# Nanobody substitutions against KhpA

The target is the bacterial RNA-binding protein KhpA.

Target sequence: MVTMEEELIAYIARALVDRPGEVTVTKSPGEGLEILQLRVASEDVGKVIGKHGRIARALRTLLSASAHASQTRYALEIID

Starting nanobody, numbered sequentially along the chain: QVQLVESGGGLVQAGDSLRLSCAASGLTSSITAMGWFRQAPGREREFVASIRSSGGTTYGTDSVKGRFAISRDNAKNTMYLQMNSLKPEDTAVYYCAAVDIPDDGPINLYWGQGTQVTVSS

Predicted structure:
């Protein structure tokens, strides 16, 4: 089952990129947390990182806020 | 101040159609995308469909593709979800969502209050 956090990251990423059909978010366990892997087309990586990392930081902040409600800590990895 | 107001929910029978509407106010030309999520009892909220300001659309699961169509009326600042061939598993509260991703500043995510869709067999 896909979690709300996975859906939210994918939704925001699809709004930012040129190839939304290539956006996927998968979850894997990490040490004491869940790792969300955001995969986008190579040409879209800069769009989800943003100038000076602004977008990536905003996504991580949204995940931190969600962690209080879900009892789960998340880390975000951006992969092409 | 941003407001999203859903309408169009209701009780229908399997095979019927419904059109959901989401009227946005306080979201001017800066909105990046609007979309629909749904939450069935005891389940997490799941993505249904979205439409970007450029007109591009995305759909969640294969069971939604081909049955649901998202659209937007820019003049009315209103988004629609046309739901055809409804099934009992489509029963959920449907939430309108909007994301605003300005060139400078934070990402803003807004939610409506939801509209109930119930599909009986």
């Amino acid at each position: 089952m896909v979690t709300m956090e996975e859906e939210l990251i994918a939704y925001i990423a699809r709004a930012l990129v040129d190839r939304p059909g290539e956006v996927t978010v998968t979850k894997s366990p990490g040490e004491g947390l869940e790792i969300l892997q955001l995969r986008v087309a190579s040409e879209d990586v800069g769009k989800v990182i943003g100038k000076h990392g602004r977008i990536a930081r905003a996504l991580r902040t949204l995940l931190s806020a969600s962690a209080h409600a879900s009892q789960t800590r998340y880390a975000l990895e951006i992969i092409d | 101040q941003v407001q999203l107001v859903e309408s169009g929910g209701g009780l229908v029978q399997a095979g019927d159609s419904l059109r959901l509407s989401c009227a946005a106010s306080g979201l001017t030309s800066s909105i990046t995308a609007m979309g629909w999520f749904r939450q069935a009892p005891g389940r997490e909220r799941e993505f249904v469909a979205s439409i970007r300001s450029s007109g591009g659309t995305t759909y969640g699961t294969d069971s939604v593709k081909g049955r649901f169509a998202i659209s937007r009326d820019n003049a009315k600042n209103t988004m629609y979800l046309q739901m055809n061939s409804l099934k009992p598993e489509d029963t959920a509260v449907y939430y309108c969502a909007a994301v605003d991703i300005p060139d400078d500043g934070p990402i803003n995510l807004y939610w409506g209050q939801g509209t109930q869709v119930t599909v009986s067999s």

All structures here are computed, and each substitution's effect on binding is inferred from those models rather than measured.

1. True or false: compared with the starting design, A33S in CDR1 changes predicted binding very little? Result: False; binding is predicted to improve. Binder A33 forms a backbone hydrogen bond with target Y11. Serine keeps that bond and also packs against the tyrosine, although binder A97 loses its own backbone bond to it. A small polar side chain seems to fit the space beside this ring better than a methyl group alone. This mutant becomes the current lead.

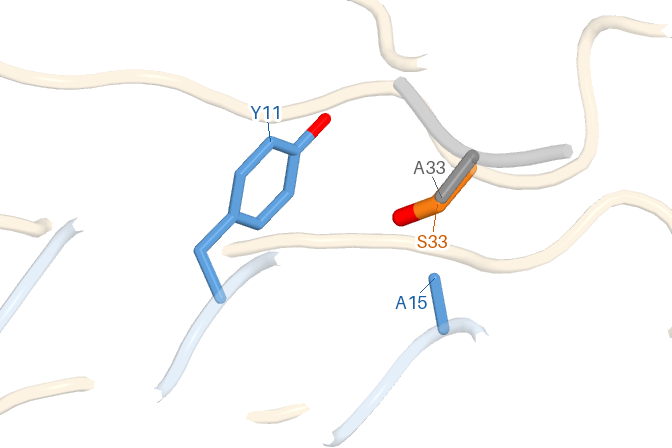
A33S beside target Y11 and A15, with the old side chain in gray, the new one in orange and target residues in blue. Each close-up shows one of several predicted models, with close polar atoms joined by dashes; a bond that most other predictions lack is treated as absent in the text.

2. How is binding affected by G105Y and L109I, both in CDR3? Result: Negatively, in the prediction. Binder G105 makes a backbone hydrogen bond with target R54, whereas tyrosine only grazes that residue. At binder position 109, leucine rests on target L8 and Y11, and isoleucine on L8 and I12. Either the lost bond or the differently branched side chain could be responsible. Neither substitution is kept.

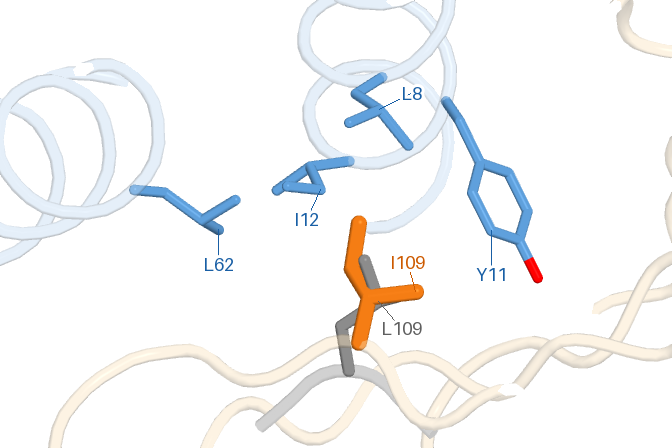
L109I with target L8, Y11, I12 and L62.

3. Are S33G in CDR1 and P106I in CDR3 together favourable or unfavourable for binding? Result: Strongly unfavourable, as modelled. Glycine retains the backbone bond to target Y11 but has no side chain to pack with. Binder position 106 makes no consistent contact as either residue, yet the neighbouring G105 loses its bond to target R54. Removing the proline may loosen the loop, though its effect cannot be separated from the loss of serine. The current lead stands.

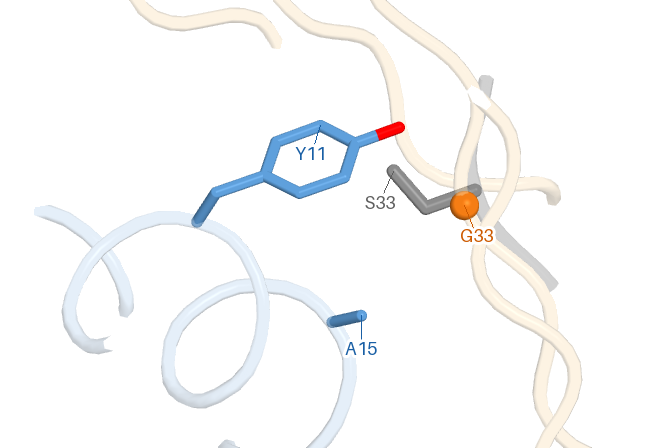
S33G with target Y11 and A15.

4. True or false: compared with the current lead, G105R and I107T in CDR3 change binding very little? Result: False; predicted binding deteriorates. Arginine preserves the backbone bond to target R54, but brings a second positive charge near it. Binder I107 packs against target I12 and A58, while the smaller, polar threonine only brushes I55 and A58. Poorer coverage of this hydrophobic patch and charge repulsion are both plausible causes. Both substitutions are dropped.

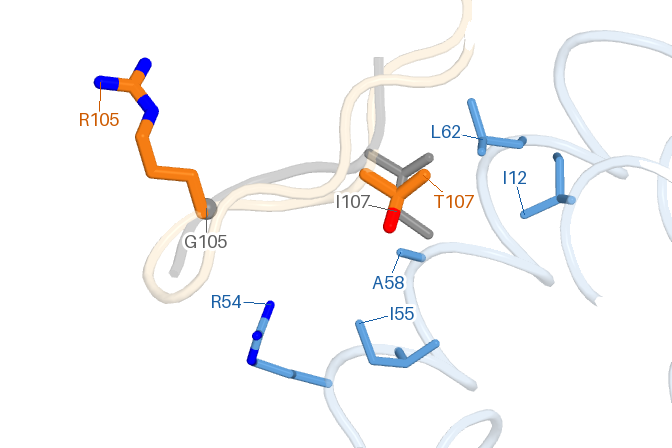
I107T and G105R with target I12, R54, I55, A58 and L62.

5. How does V99Q in CDR3 affect binding? Result: The predicted effect is negative. Binder V99 lies against target Y11. Glutamine keeps this contact, reaches target I12 and hydrogen-bonds to the Y11 backbone, but binder S33 no longer packs on the tyrosine. A longer, polar side chain may sit poorly in this largely nonpolar spot despite its extra hydrogen bond. Valine stays.

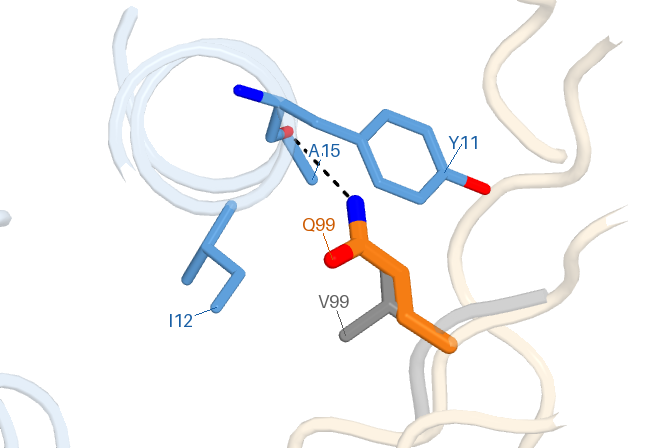
V99Q with target Y11, I12 and A15.

6. Is L109D in CDR3 favourable or unfavourable for binding? Result: It is predicted to be highly unfavourable. Binder L109 packs against target L8 and Y11, whereas aspartate makes only glancing contact with L8 and L62. The substitution gives up nonpolar packing and places a charge among leucines, where it probably sheds water without finding a partner. Leucine is retained.

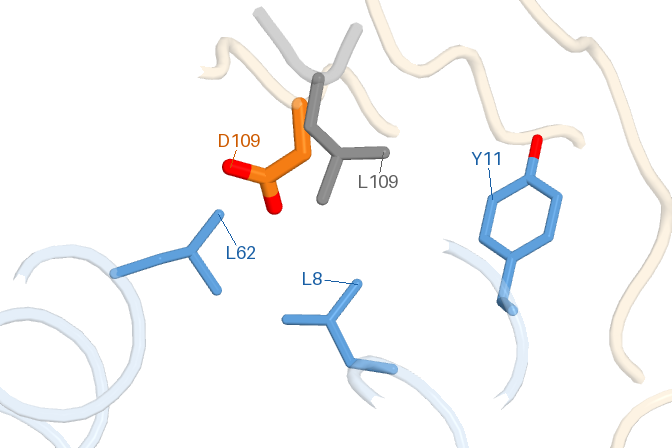
L109D with target L8, Y11 and L62.

7. True or false: V99I and P102D, both in CDR3, leave binding much as it is in the current lead? Result: True, according to the prediction. Isoleucine keeps valine's contact with target Y11 and adds I12. Aspartate makes the same backbone bond to target R54 as proline, with no salt bridge. Elsewhere, binder R52 gains packing on target P20 but loses its bond to V17. Preserving both the hydrophobic side chain and the backbone bond may explain the tolerance. The current lead is unchanged.

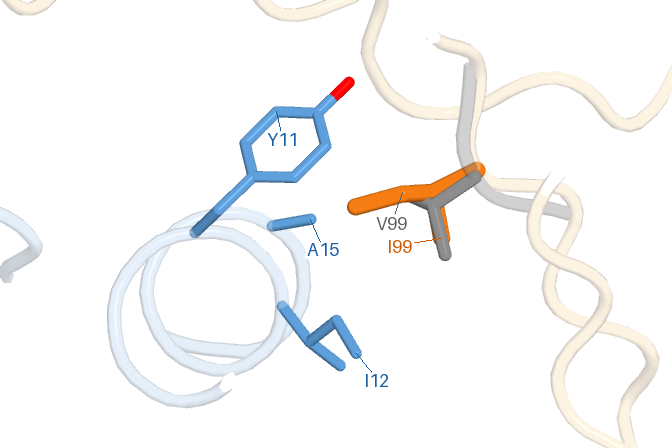
V99I with target Y11, I12 and A15.

8. How is binding affected by S33R in CDR1 together with I101V in CDR3? Result: Very negatively, in the model. The mutant cannot be placed reliably on the target, so its contacts are unknown. In the current lead, binder S33 sits against target Y11 and binder I101 against target L16. Forcing a long, charged arginine into a serine's space seems more disruptive than shortening isoleucine by one carbon, but this pair does not isolate either. Neither is carried forward.

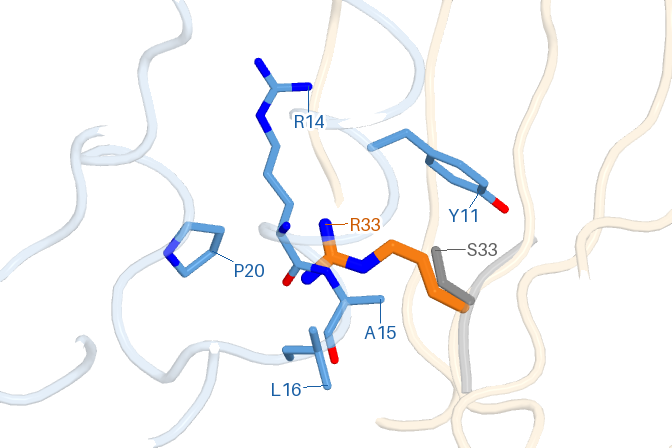
S33R, laid onto the earlier design's pose, with target Y11, R14, A15, L16 and P20.

9. Are T32D in CDR1 and S54R in CDR2 together favourable or unfavourable for binding? Result: Favourable, as predicted. Binder position 32 only skims target A15 as either threonine or aspartate. Binder S54 has no stable contact, but arginine reaches a target loop, forming a salt bridge with D18 and a hydrogen bond to the V17 backbone. Nearby, binder R52 gains a bond to the target R14 backbone and packing on P20. The new charge pair is the likelier source of the gain, though the substitutions are not tested separately. Both enter the current lead.

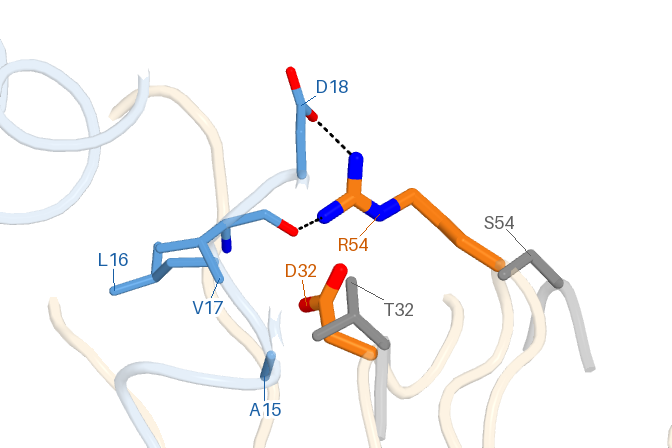
S54R and T32D with target A15, L16, V17 and D18.

10. True or false: compared with the current lead, I101F in CDR3 makes little difference to binding? Result: True; predicted binding is about the same. Binder I101 packs on target L16, while phenylalanine spreads across I12, A15 and L16. Binder I107 also gains contact with target L59. The hydrophobic surface evidently has room for a ring, but the wider contact brings no clear benefit here. This mutant is not adopted.

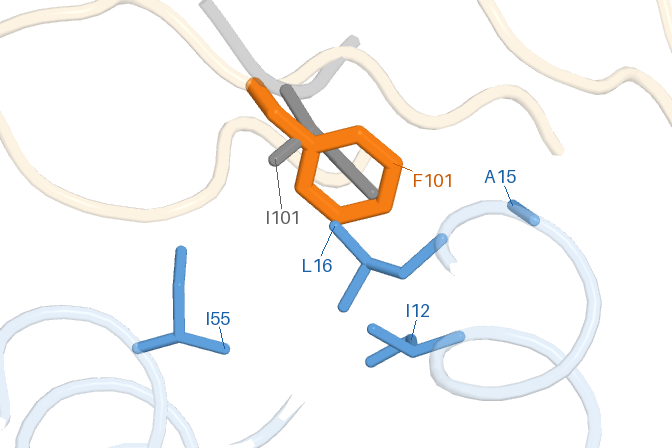
I101F with target I12, A15, L16 and I55.

11. How do D32A in CDR1 and I101V in CDR3 affect binding? Result: Hardly at all, in the prediction. Alanine, like aspartate, makes only marginal contact with target A15, and valine still rests on target L16. This suggests that the charge at binder position 32 matters little and that position 101 accepts a smaller hydrophobic residue. It also points further towards S33R as the problem in mutant 8. The current lead stays.

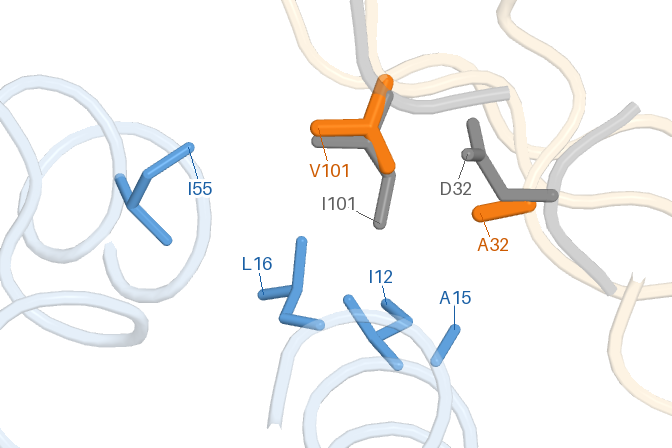
I101V and D32A with target I12, A15, L16 and I55.

12. Are D104Q and G105N in CDR3 favourable or unfavourable for binding? Result: Neither; the pair looks neutral in the model. Binder position 104 lies at the fringe of target R54 before and after, and asparagine at 105 keeps glycine's backbone bond to that residue. Binder I107 picks up target L59 and L62 without an evident gain. The loop seems to accept these uncharged polar side chains, and neither is kept.

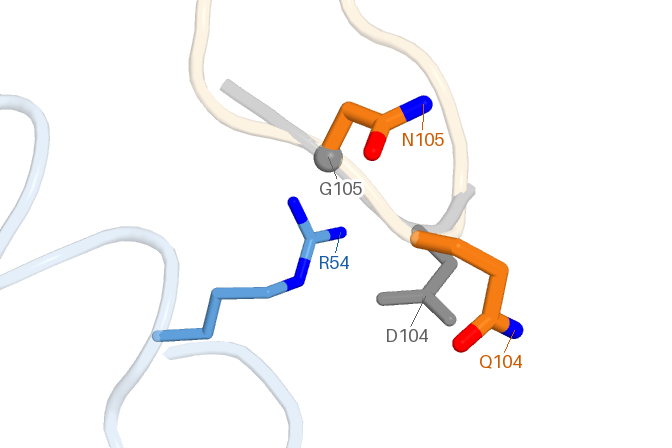
G105N and D104Q with target R54.

13. True or false: R52N in CDR2 changes binding very little relative to the current lead? Result: False; predicted binding deteriorates sharply. Binder R52 hydrogen-bonds to the backbones of target R14 and V17 and packs against P20. Asparagine holds none of these contacts. Arginine's long side chain can donate hydrogen bonds to several carbonyls where a helix ends, and asparagine is probably too short to reach them. Arginine remains.

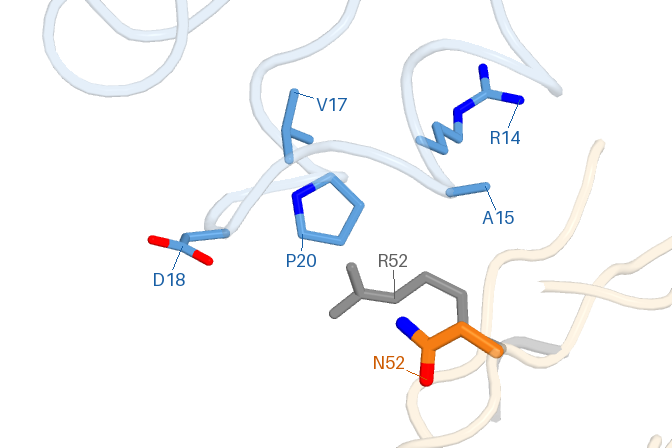
R52N with target R14, A15, V17, D18 and P20.

14. How is binding affected by D104W in CDR3? Result: It isn't, really, as far as the prediction shows. Aspartate and tryptophan both make only slight contact with target R54. With glutamine also tolerated in mutant 12, binder position 104 probably faces mostly solvent, where size and charge count for little. The current lead is retained.

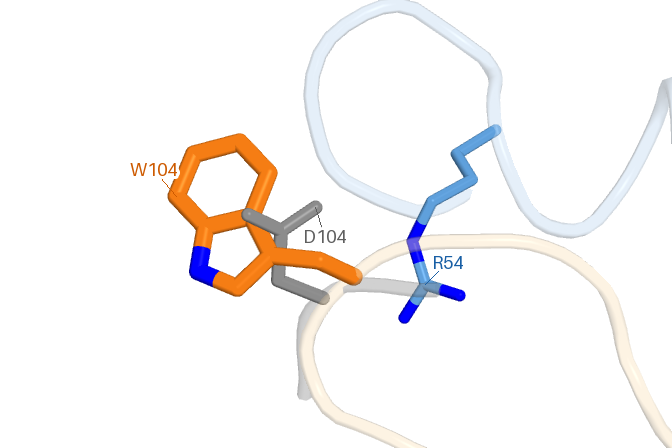
D104W with target R54.

15. Are G35V in CDR1 and T58E in CDR2 together favourable or unfavourable for binding? Result: Very unfavourable in the prediction, which finds no dependable arrangement for the complex. In the current lead, binder G35 just meets target Y11, and binder T58 packs on target R14. Valine may take up room the tyrosine needs. Glutamate could in principle pair with the arginine, but its own effect is unknown. Both are discarded.

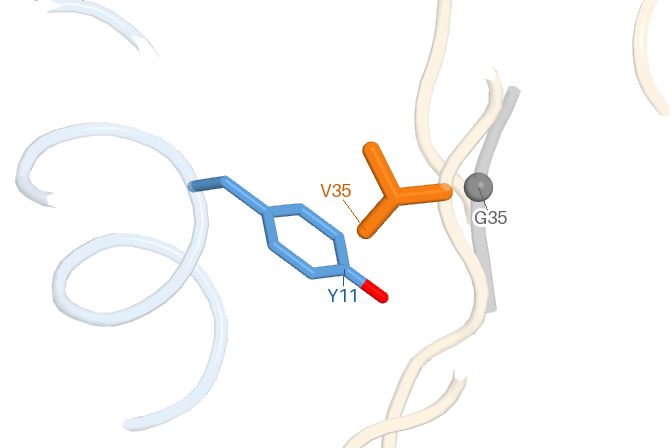
G35V, laid onto the earlier design's pose, with target Y11.

16. True or false: compared with the current lead, A97R at the base of CDR3 has little effect on binding? Result: False; binding is predicted to be far worse, and the model gives no trustworthy placement. Binder A97 touches target Y11 only lightly, but light contact need not mean spare room. A bulky, charged arginine probably crowds the tyrosine and the nonpolar residues around it. Alanine stays.

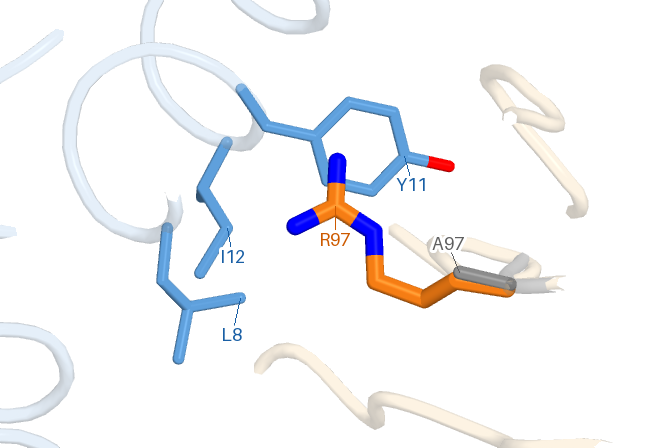
A97R, laid onto the earlier design's pose, with target L8, Y11 and I12.

17. How is binding affected by I101F together with G105D in CDR3? Result: Positively, in the prediction. Phenylalanine again extends the contact from target L16 to I12 and A15. Aspartate loses glycine's backbone bond to target R54 and makes no lasting contact, while binder P106 now packs on that arginine and binder S33 reaches target A15. Since I101F alone is neutral, G105D appears to tip the balance, perhaps only in its company. A shifted loop or longer-range attraction to target R54 could contribute, but the contacts do not settle this. Both substitutions are kept.

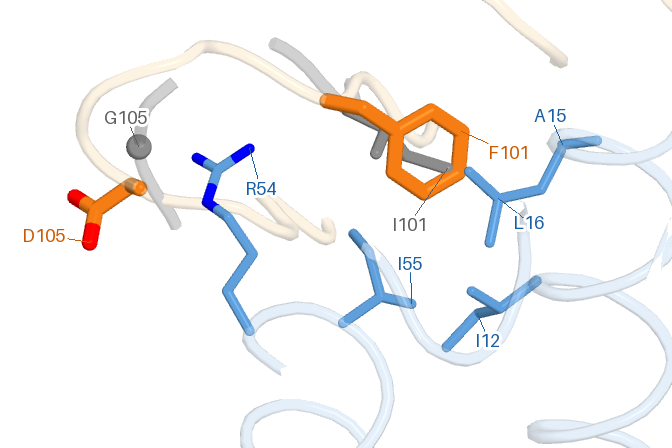
I101F and G105D with target I12, A15, L16, R54 and I55.

Mutant 17 is the best design overall, carrying T32D, A33S, S54R, I101F and G105D. Its interface is modelled with confidence, and its predicted binding is far better than that of the starting nanobody.

Final sequence: QVQLVESGGGLVQAGDSLRLSCAASGLTSSIDSMGWFRQAPGREREFVASIRSRGGTTYGTDSVKGRFAISRDNAKNTMYLQMNSLKPEDTAVYYCAAVDFPDDDPINLYWGQGTQVTVSS

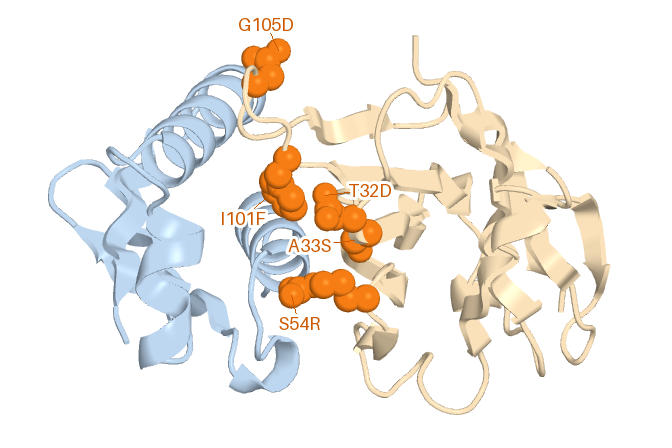
The final complex, with the target in pale blue, the binder in pale orange and side chains that differ from the start as orange spheres.

The predictions favour a close fit around target Y11, supplied by binder S33, F37, S50 and V99. Serine is the best residue tried at binder position 33, and 99 suits a compact hydrophobic side chain. Positions 33, 35 and 97 are best kept small, since every mutant placing a bulky residue at one of them fares far worse.

On the neighbouring helical surface, the models favour nonpolar side chains: binder F101 over target I12, A15 and L16, binder I107 over target I12, I55, A58, L59 and L62, and binder L109 over target L8. Position 101 tolerates several sizes. Charge at 109 and glutamine at 99 are to be avoided, and probably a small polar residue at 107 as well.

Around target R14, V17 and D18, the predictions favour long, positive hydrogen-bond donors. Binder R52 should not be shortened to asparagine, and binder R54 appears to help by pairing with target D18. Target R54 is held by backbone bonds from binder P102 and D103 and by packing from P106, with aspartate favoured at 105 alongside F101. Binder positions 32 and 104 seem largely free to vary.